The target is the copper chaperone CopZ from Flavobacteriales: MKKLVLVVLIAFFGLTANAQEKKSKNKKVEIEVSGVCSMCEKRIEKAAYSVKGVKSAEWHADHQDLHLIIDETKCSILDVEKAIAKAGHDTQDVKATDEEYAKIHGCCKYRTQESH

The starting binder is an antibody Fv, its heavy (H:) and light (L:) chains each numbered sequentially: VH: EVQLVESGGGLVQPGGSLRLSCAASGFTFSSYKMNWVRQAPGKGLEWVGQIGAFPDNPTTHYAESVKGRFTISRDDSKNSLYLQMNSLKTEDTAVYYCARFDRRGEPKKDYWGQGTTVTVSS VL: DIVMTQTPLSLSVTPGQPASISCKSSQSLVFFGNTNYLNWVLQKPGQSPQRLIYEASKRDSGVPDRFSGSGSGTDFTLKISRVEAEDVGVYYCMQDKGNYTFGQGTKLEIK

The predicted pose of the binder on its target:
């Protein structure tokens, strides 16, 4: 009994010492976001900036990459992806619903068009 | 432990076709862009193309030297990347690597397969 | 396409001595976040390529600190402060700002 209690306390101490993970206030992240044109760029970036903690967002149509700087203490990559999908744009991990996609402008109908 | 394993290389005549495969493991394959890179005997590395990670209609990009002849595809349910090579030329003779170039984030690391050899010769 | 030009194409270095490889791009590699989209890749004899440096100056995990990258815009340098026998191979610069392109490679040999 006494030896088991001592071992448990040592294990807890070791676990707490090893559980430290540092979040960055300026995490550079690249994710894929579907789109075809400059109107897509504005919509995608607006959706990204609606998430508290997004410091920079820049979408580029040629490779369909969204470049982000985020404060990881305030948001996650998934939070940003969900906001973008809600605006009608597929991301690498979150797909826009058919209803959300249907609301985007016709020139931005990326599911049926090649990007430029 | 990320692993990429290419297969399907071999000897083919000019004008022929060949399909390469890359089996991926140790990561969420569907979340990453994937690349093909080749190396002709005694030559440097040449990027062949890339496929995006979108759930539907992923975007592809190709080096000019292979456009219209090569097609990259993926099957996320099988964690597999493919390269369909048509209208093969002798200059397509190379070791073909699949690669996951890391996204900007921490920690950073790229991953390459061991390569599969394609020889285009009569 | 962004053209990448390396010099020299071949180096022969006495063990323990420094080595330096230059890479020039046909256009600026400065992109998102004022970051240079330039990588250095090593292919050791009989092995698959492996990246050493990303964002011009940041070392990948496990890369010894004798490797350092520098430069910005169109002019980049890889330095090895003290060459070791295990450093032999071909070094490539590679840009990832657009469609990826590699330099011609620099073969490093030990004298």
């Amino acid at each position: 009994m006494k030896k088991l209690v001592l071992v448990v306390l040592i294990a807890f101490f070791g676990l707490t010492a090893n559980a430290q993970e540092k979040k960055s206030k300026n995490k550079k992240v690249e994710i894929e976001v579907s789109g075809v044109c400059s109107m897509c760029e504005k919509r995608i970036e607006k959706a990204a900036y609606s998430v508290k903690g997004v410091k920079s967002a820049e979408w580029h149509a040629d490779h369909q990459d969204l470049h982000l700087i985020i404060d990881e203490t305030k948001c996650s990559i998934l939070d940003v992806e969900k906001a973008i999908a809600k605006a009608g744009h597929d991301t690498q991990d979150v797909k826009a619903t058919d209803e959300e996609y249907a609301k985007i402008h016709g020139c931005c109908k990326y599911r049926t068009q090649e990007s430029h | 432990e990320v692993q990429l394993v290419e297969s399907g290389g071999g000897l083919v005549q000019p004008g022929g076709s060949l399909r390469l495969s890359c089996a991926a493991s140790g990561f969420t394959f569907s979340s990453y862009k994937m690349n093909w890179v080749r190396q002709a005997p005694g030559k440097g590395l040449e990027w062949v193309g890339q496929i995006g990670a979108f759930p539907d209609n992923p975007t592809t990009h190709y080096a000019e030297s292979v456009k219209g002849r090569f097609t990259i595809s993926r099957d996320d349910s099988k964690n597999s990347l493919y390269l369909q090579m048509n209208s093969l030329k002798t200059e397509d003779t190379a070791v073909y690597y699949c690669a996951r170039f890391d996204r900007r984030g921490e920690p950073k690391k790229d991953y390459w397969g061991q390569g599969t050899t394609v020889t285009v010769s009569s | 396409d962004i053209v990448m030009t390396q010099t020299p194409l071949s180096l022969s270095v006495t063990p323990g001595q420094p080595a330096s490889i230059s890479c020039k791009s046909s256009q600026s590699l400065v992109f998102f976040g004022n970051t240079n989209y330039l990588n250095w890749v090593l292919q050791k004899p009989g092995q698959s390529p492996q990246r050493l440096i990303y964002e011009a100056s940041k070392r990948d995990s496990g890369v010894p600190d004798r490797f350092s990258g520098s430069g910005s815009g169109t002019d980049f340098t890889l330095k090895i402060s003290r060459v070791e026998a295990e450093d032999v191979g071909v070094y490539y610069c590679m840009q990832d700002k657009g469609n990826y392109t590699f330099g011609q490679g620099t073969k490093l040999e030990i004298k």

Every structure and every effect on binding here is a computer prediction, not a measurement.

In CDR-H2, the backbone of H:Ala53 hydrogen-bonds to the target's Glu32. Does H:A53H improve predicted binding? No, it's roughly neutral, so the starting design remains the parent, the best so far. Histidine adds a side-chain hydrogen bond to target Glu32 and rests against it and Gln92. Meanwhile L:Tyr37 loses its bond to target Glu30, which may cancel the gain.

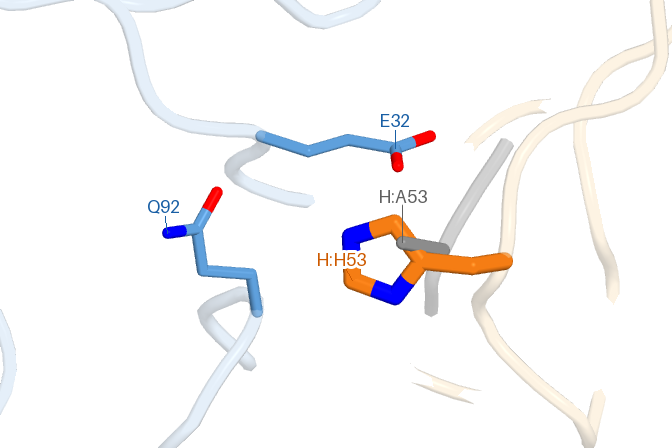
H:A53H, with the old side chain in gray, the new one in orange, and target Glu32 and Gln92 in blue. Here and below, any dashes link polar atoms that lie close in one sampled model; the text follows the consensus of the predictions, so the two can differ.

H:Lys33, in CDR-H1, lies against target Glu32, bonds to the backbone of His63 and forms a salt bridge with Asp65. Does the H:K33H variant enhance modelled binding? No, it reduces binding, and lysine stays. The variant cannot be placed reliably, but a shorter, mostly uncharged histidine would probably give up the salt bridge.

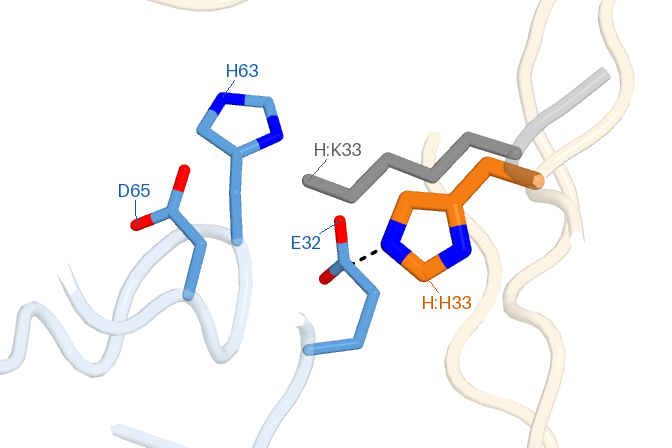
H:K33H, with target Glu32, His63 and Asp65.

L:Thr35, in CDR-L1, hydrogen-bonds to target Lys28. How is predicted binding affected by L:T35Q? Negatively, so the parent stands. Glutamine can also form hydrogen bonds and may simply be too long here, though the pose is too uncertain to tell.

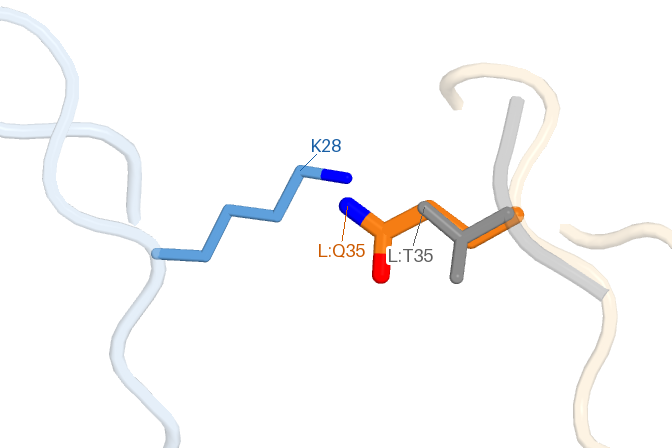
L:T35Q laid onto the parent's pose, beside target Lys28.

Back in CDR-H2, H:Asp56 forms a salt bridge with target Lys95. What is the computed consequence of H:D56Y? Improvement. It is a large one, and this variant becomes the parent. Tyrosine settles against target Arg111, and H:Ser31 gains a bond to the backbone of target Gln92, although H:Lys33 loses its bond to target His63 and L:Tyr37 its packing against target His67. An aromatic ring against arginine may be worth more than a salt bridge that competes with water.

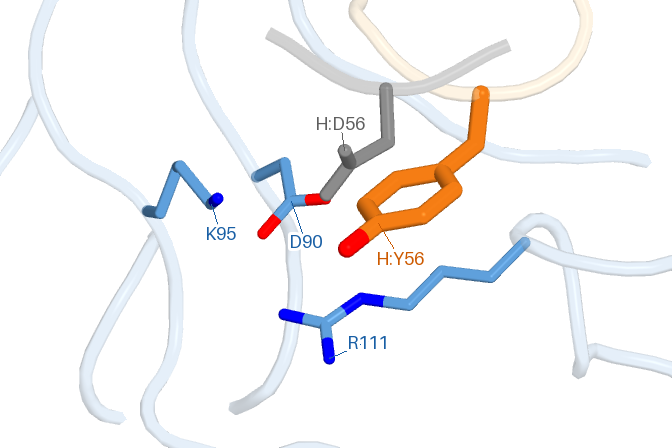
H:D56Y, with target Asp90, Lys95 and Arg111.

L:Phe32, in CDR-L1, covers the target's strands at Lys28, Ser56, Glu58, His67, Leu68 and Ile69. Would L:F32M be expected to compromise the binder's hold? Yes, it likely would, and phenylalanine is kept. Methionine reaches only Glu58 and His67 of that patch. The salt bridge from L:Glu55 to target Lys28 also goes, as does the bond from L:Asn99 to target His63. A flexible chain seems a poor replacement for a broad, flat ring.

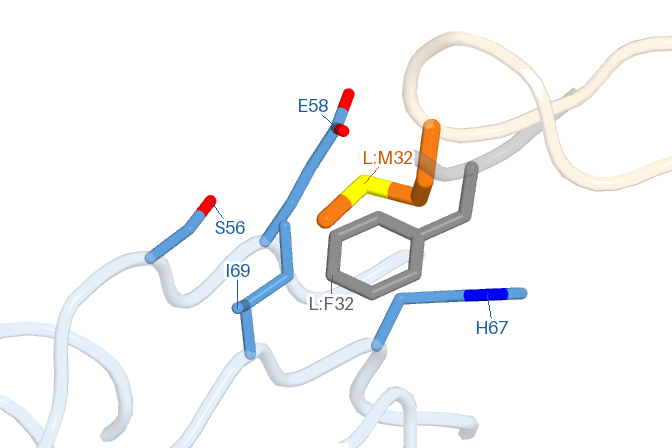
L:F32M, with the parent laid onto the new pose, near target Ser56, Glu58, His67 and Ile69.

Next door, L:Phe31 leans on target His60 and His67. Does L:F31E improve binding in the prediction? No, it makes binding worse, and the substitution is dropped. Glutamate finds no lasting partner, and H:Asn57, L:Glu55 and L:Asn99 lose polar contacts. These histidines apparently suit an aromatic face better than a negative charge.

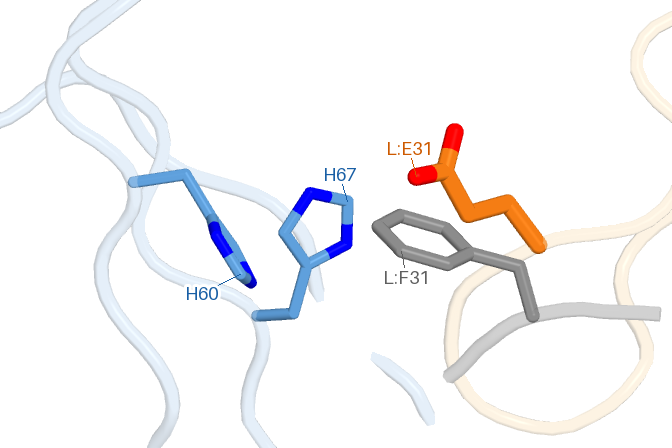
L:F31E, with target His60 and His67.

This step returns to H:Ala53 and its backbone bond to target Glu32. Does the H:A53F variant enhance computed binding? No, binding is essentially unaltered, and alanine remains. The ring lies against target Glu32 and Gln92, and H:Lys33 gains a salt bridge to that glutamate. However, the backbone bond disappears, along with the bond from H:Ser31 to target Asp93, so the trade looks about even.

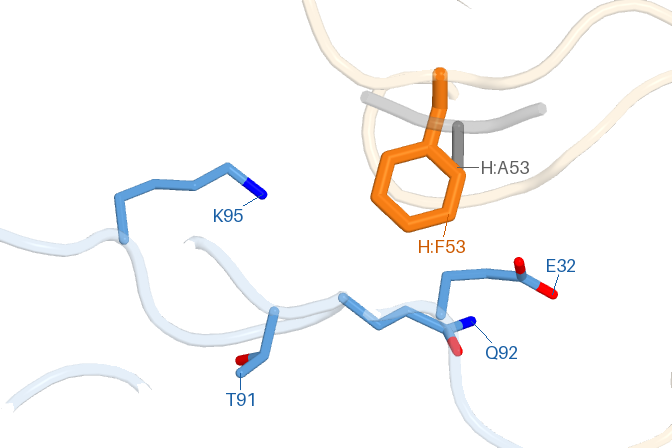
H:A53F, with target Glu32, Thr91, Gln92 and Lys95.

H:Ser31, in CDR-H1, hydrogen-bonds to target Gln92 and Asp93. How is modelled binding affected by H:S31H? It isn't, really, and the parent is unchanged. Histidine still bonds to both residues, giving up the link to the Gln92 backbone while adding packing against Asp93. Either polar side chain seems able to do the job.

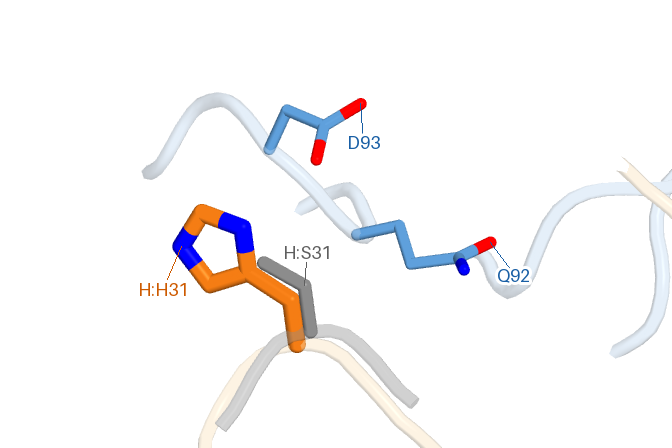
H:S31H, with target Gln92 and Asp93.

H:Phe54, in CDR-H2, sits among target Glu32, Val33, Ser34, Gln64 and Thr91. What verdict describes the predicted effect of H:F54L? Improvement, so leucine is carried forward. It touches the same residues, while H:Pro55 now meets target Asp90 and the backbone of H:Asn57 bonds to target Gln64. H:Ser31 and L:Tyr37 each lose a hydrogen bond, but the smaller hydrophobic side chain may let the loop seat more comfortably.

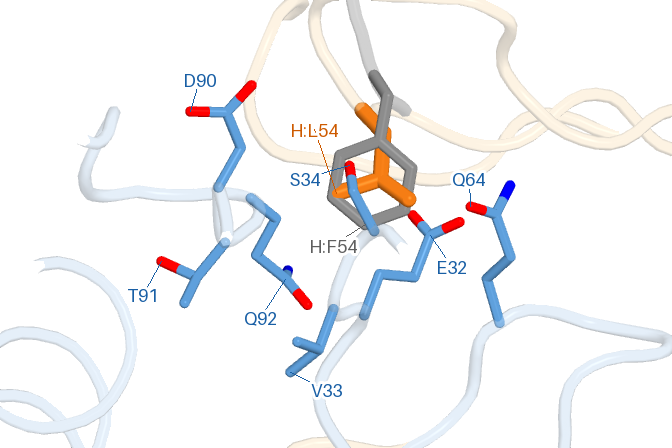
H:F54L, with target Glu32, Val33, Ser34, Gln64, Asp90, Thr91 and Gln92.

H:Gly105, in CDR-H3, only grazes target Lys27 and Lys28. Would H:G105V compromise the predicted hold? Unlikely; the hold probably stays the same, and glycine is retained. Valine merely brushes target Ile77, and H:Lys108 comes near the like-charged target Lys28. Neither glycine nor valine appears to bury enough surface to matter.

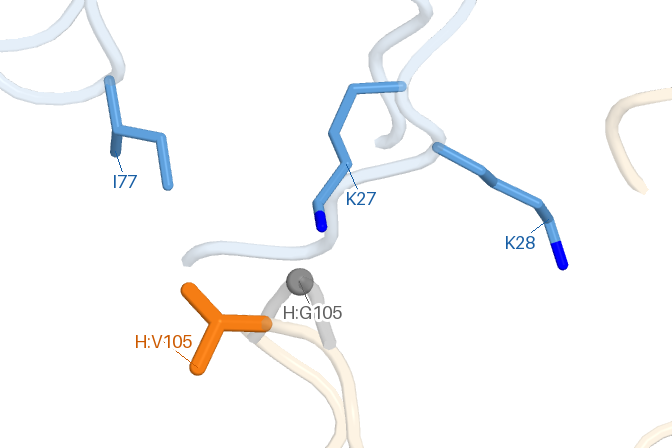
H:G105V, with target Lys27, Lys28 and Ile77.

The parent still has H:Ala53, bonded to target Glu32 through its backbone alone. Does H:A53S improve computed binding? Yes, and it gives the new parent. Serine keeps that bond and adds another from its hydroxyl. H:Asn57 also gains packing against target Gln113 and Glu114, while H:Pro55 leaves target Asp90 and H:Arg103 loses a salt bridge to target Glu30. Histidine also bonded to Glu32, to no benefit, so serine's advantage may lie in doing so compactly.

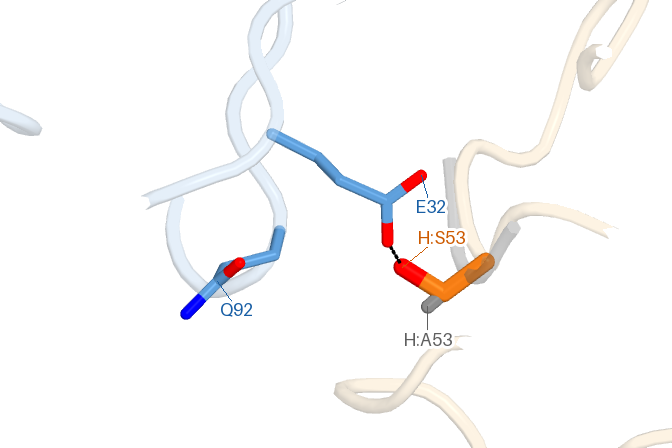
H:A53S, with target Glu32 and Gln92.

L:Tyr37, in CDR-L1, now lies along target Lys28 and hydrogen-bonds to it. Is the L:Y37E variant predicted to enhance binding? No, binding is about the same, and tyrosine stays. Glutamate forms a salt bridge with that lysine, and H:Lys33 and H:Arg103 pair with target Glu30, but L:Phe31 slips off target His60. The new charge pairs may only repay the lost packing.

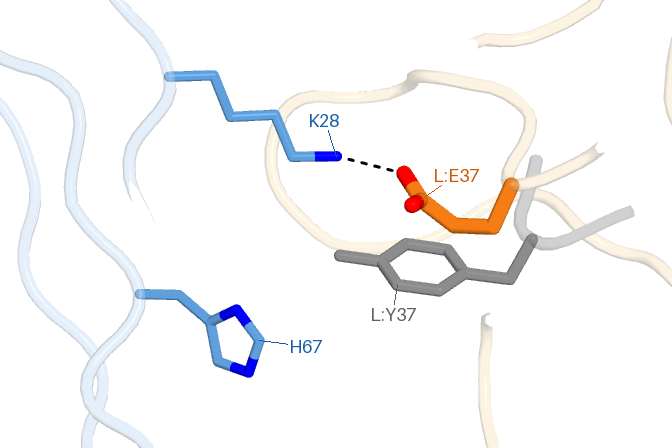
L:Y37E, with target Lys28 and His67.

H:Ser53 holds target Glu32 through both backbone and side chain. How is expected binding affected by H:S53N? Negatively, by a wide margin, so serine is kept. Asparagine retains the backbone bond but presses on the glutamate without a side-chain bond, and H:Ser31 loses its link to the backbone of target Gln92. Size alone is an unlikely cause, since histidine and phenylalanine were tolerated in earlier parents. A polar group buried without a partner is more plausible.

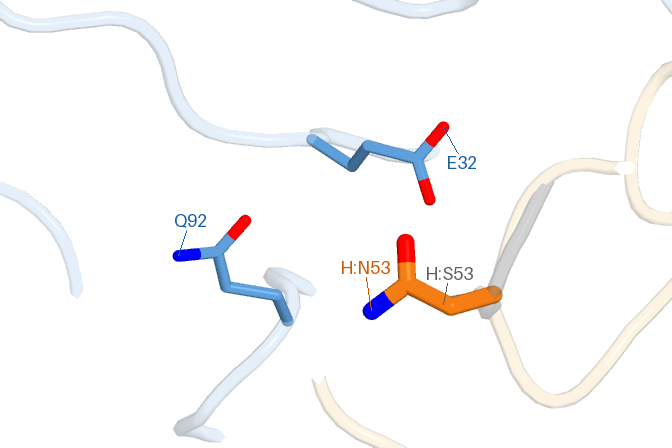
H:S53N, with the parent laid onto the new pose, near target Glu32 and Gln92.

Take the same H:Ser53, its hydroxyl bonded to target Glu32. What does the prediction give for H:S53D? Decline. It is a steep one, and the parent stands. The backbone bond survives, but the hydroxyl's bond is gone and a negative charge now sits against the glutamate. Repulsion probably contributes, along with contacts lost by H:Ser31, H:Asn57 and L:Tyr37.

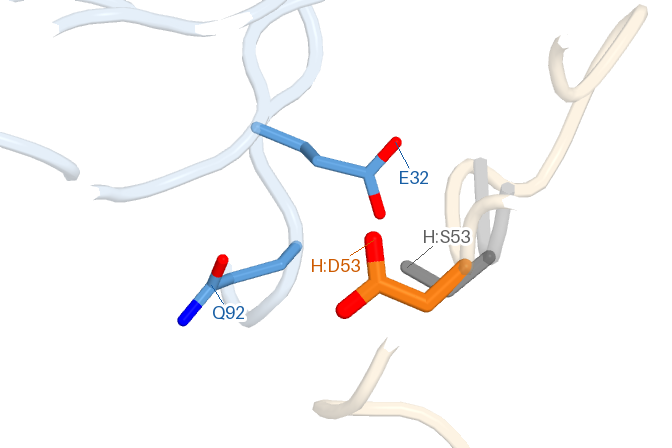
H:S53D, with target Glu32 and Gln92.

Which variant ranks highest overall? It carries H:D56Y, H:F54L and H:A53S, has a confidently modelled interface, and is predicted to bind far better than the start: VH: EVQLVESGGGLVQPGGSLRLSCAASGFTFSSYKMNWVRQAPGKGLEWVGQIGSLPYNPTTHYAESVKGRFTISRDDSKNSLYLQMNSLKTEDTAVYYCARFDRRGEPKKDYWGQGTTVTVSS VL: DIVMTQTPLSLSVTPGQPASISCKSSQSLVFFGNTNYLNWVLQKPGQSPQRLIYEASKRDSGVPDRFSGSGSGTDFTLKISRVEAEDVGVYYCMQDKGNYTFGQGTKLEIK

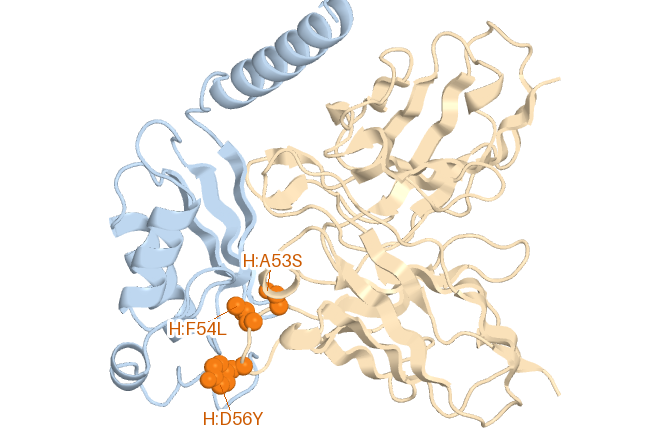
The final complex, with the target in pale blue, the binder in pale orange and the substituted side chains as orange spheres.

What, then, does CopZ want from a binder? In CDR-H2, the predictions favor a small hydrogen-bond donor at H:53 for target Glu32, a medium-sized hydrophobic residue at H:54 for the patch around target Val33, and an aromatic ring at H:56 against target Arg111. They also favor keeping the long, positive H:Lys33 opposite target Asp65, the rings of L:Phe31 and L:Phe32 on the strands around target His67, and the short L:Thr35 beside target Lys28. H:31, H:105 and L:37 look more forgiving, though each sees only one substitution.

The predictions argue against aspartate or asparagine at H:53 above all, and also against histidine at H:33, glutamine at L:35, and trading the CDR-L1 phenylalanines for an acid at L:31 or a flexible chain at L:32. They do not automatically reward an added contact, which has to be weighed against whatever the rest of the interface gives up.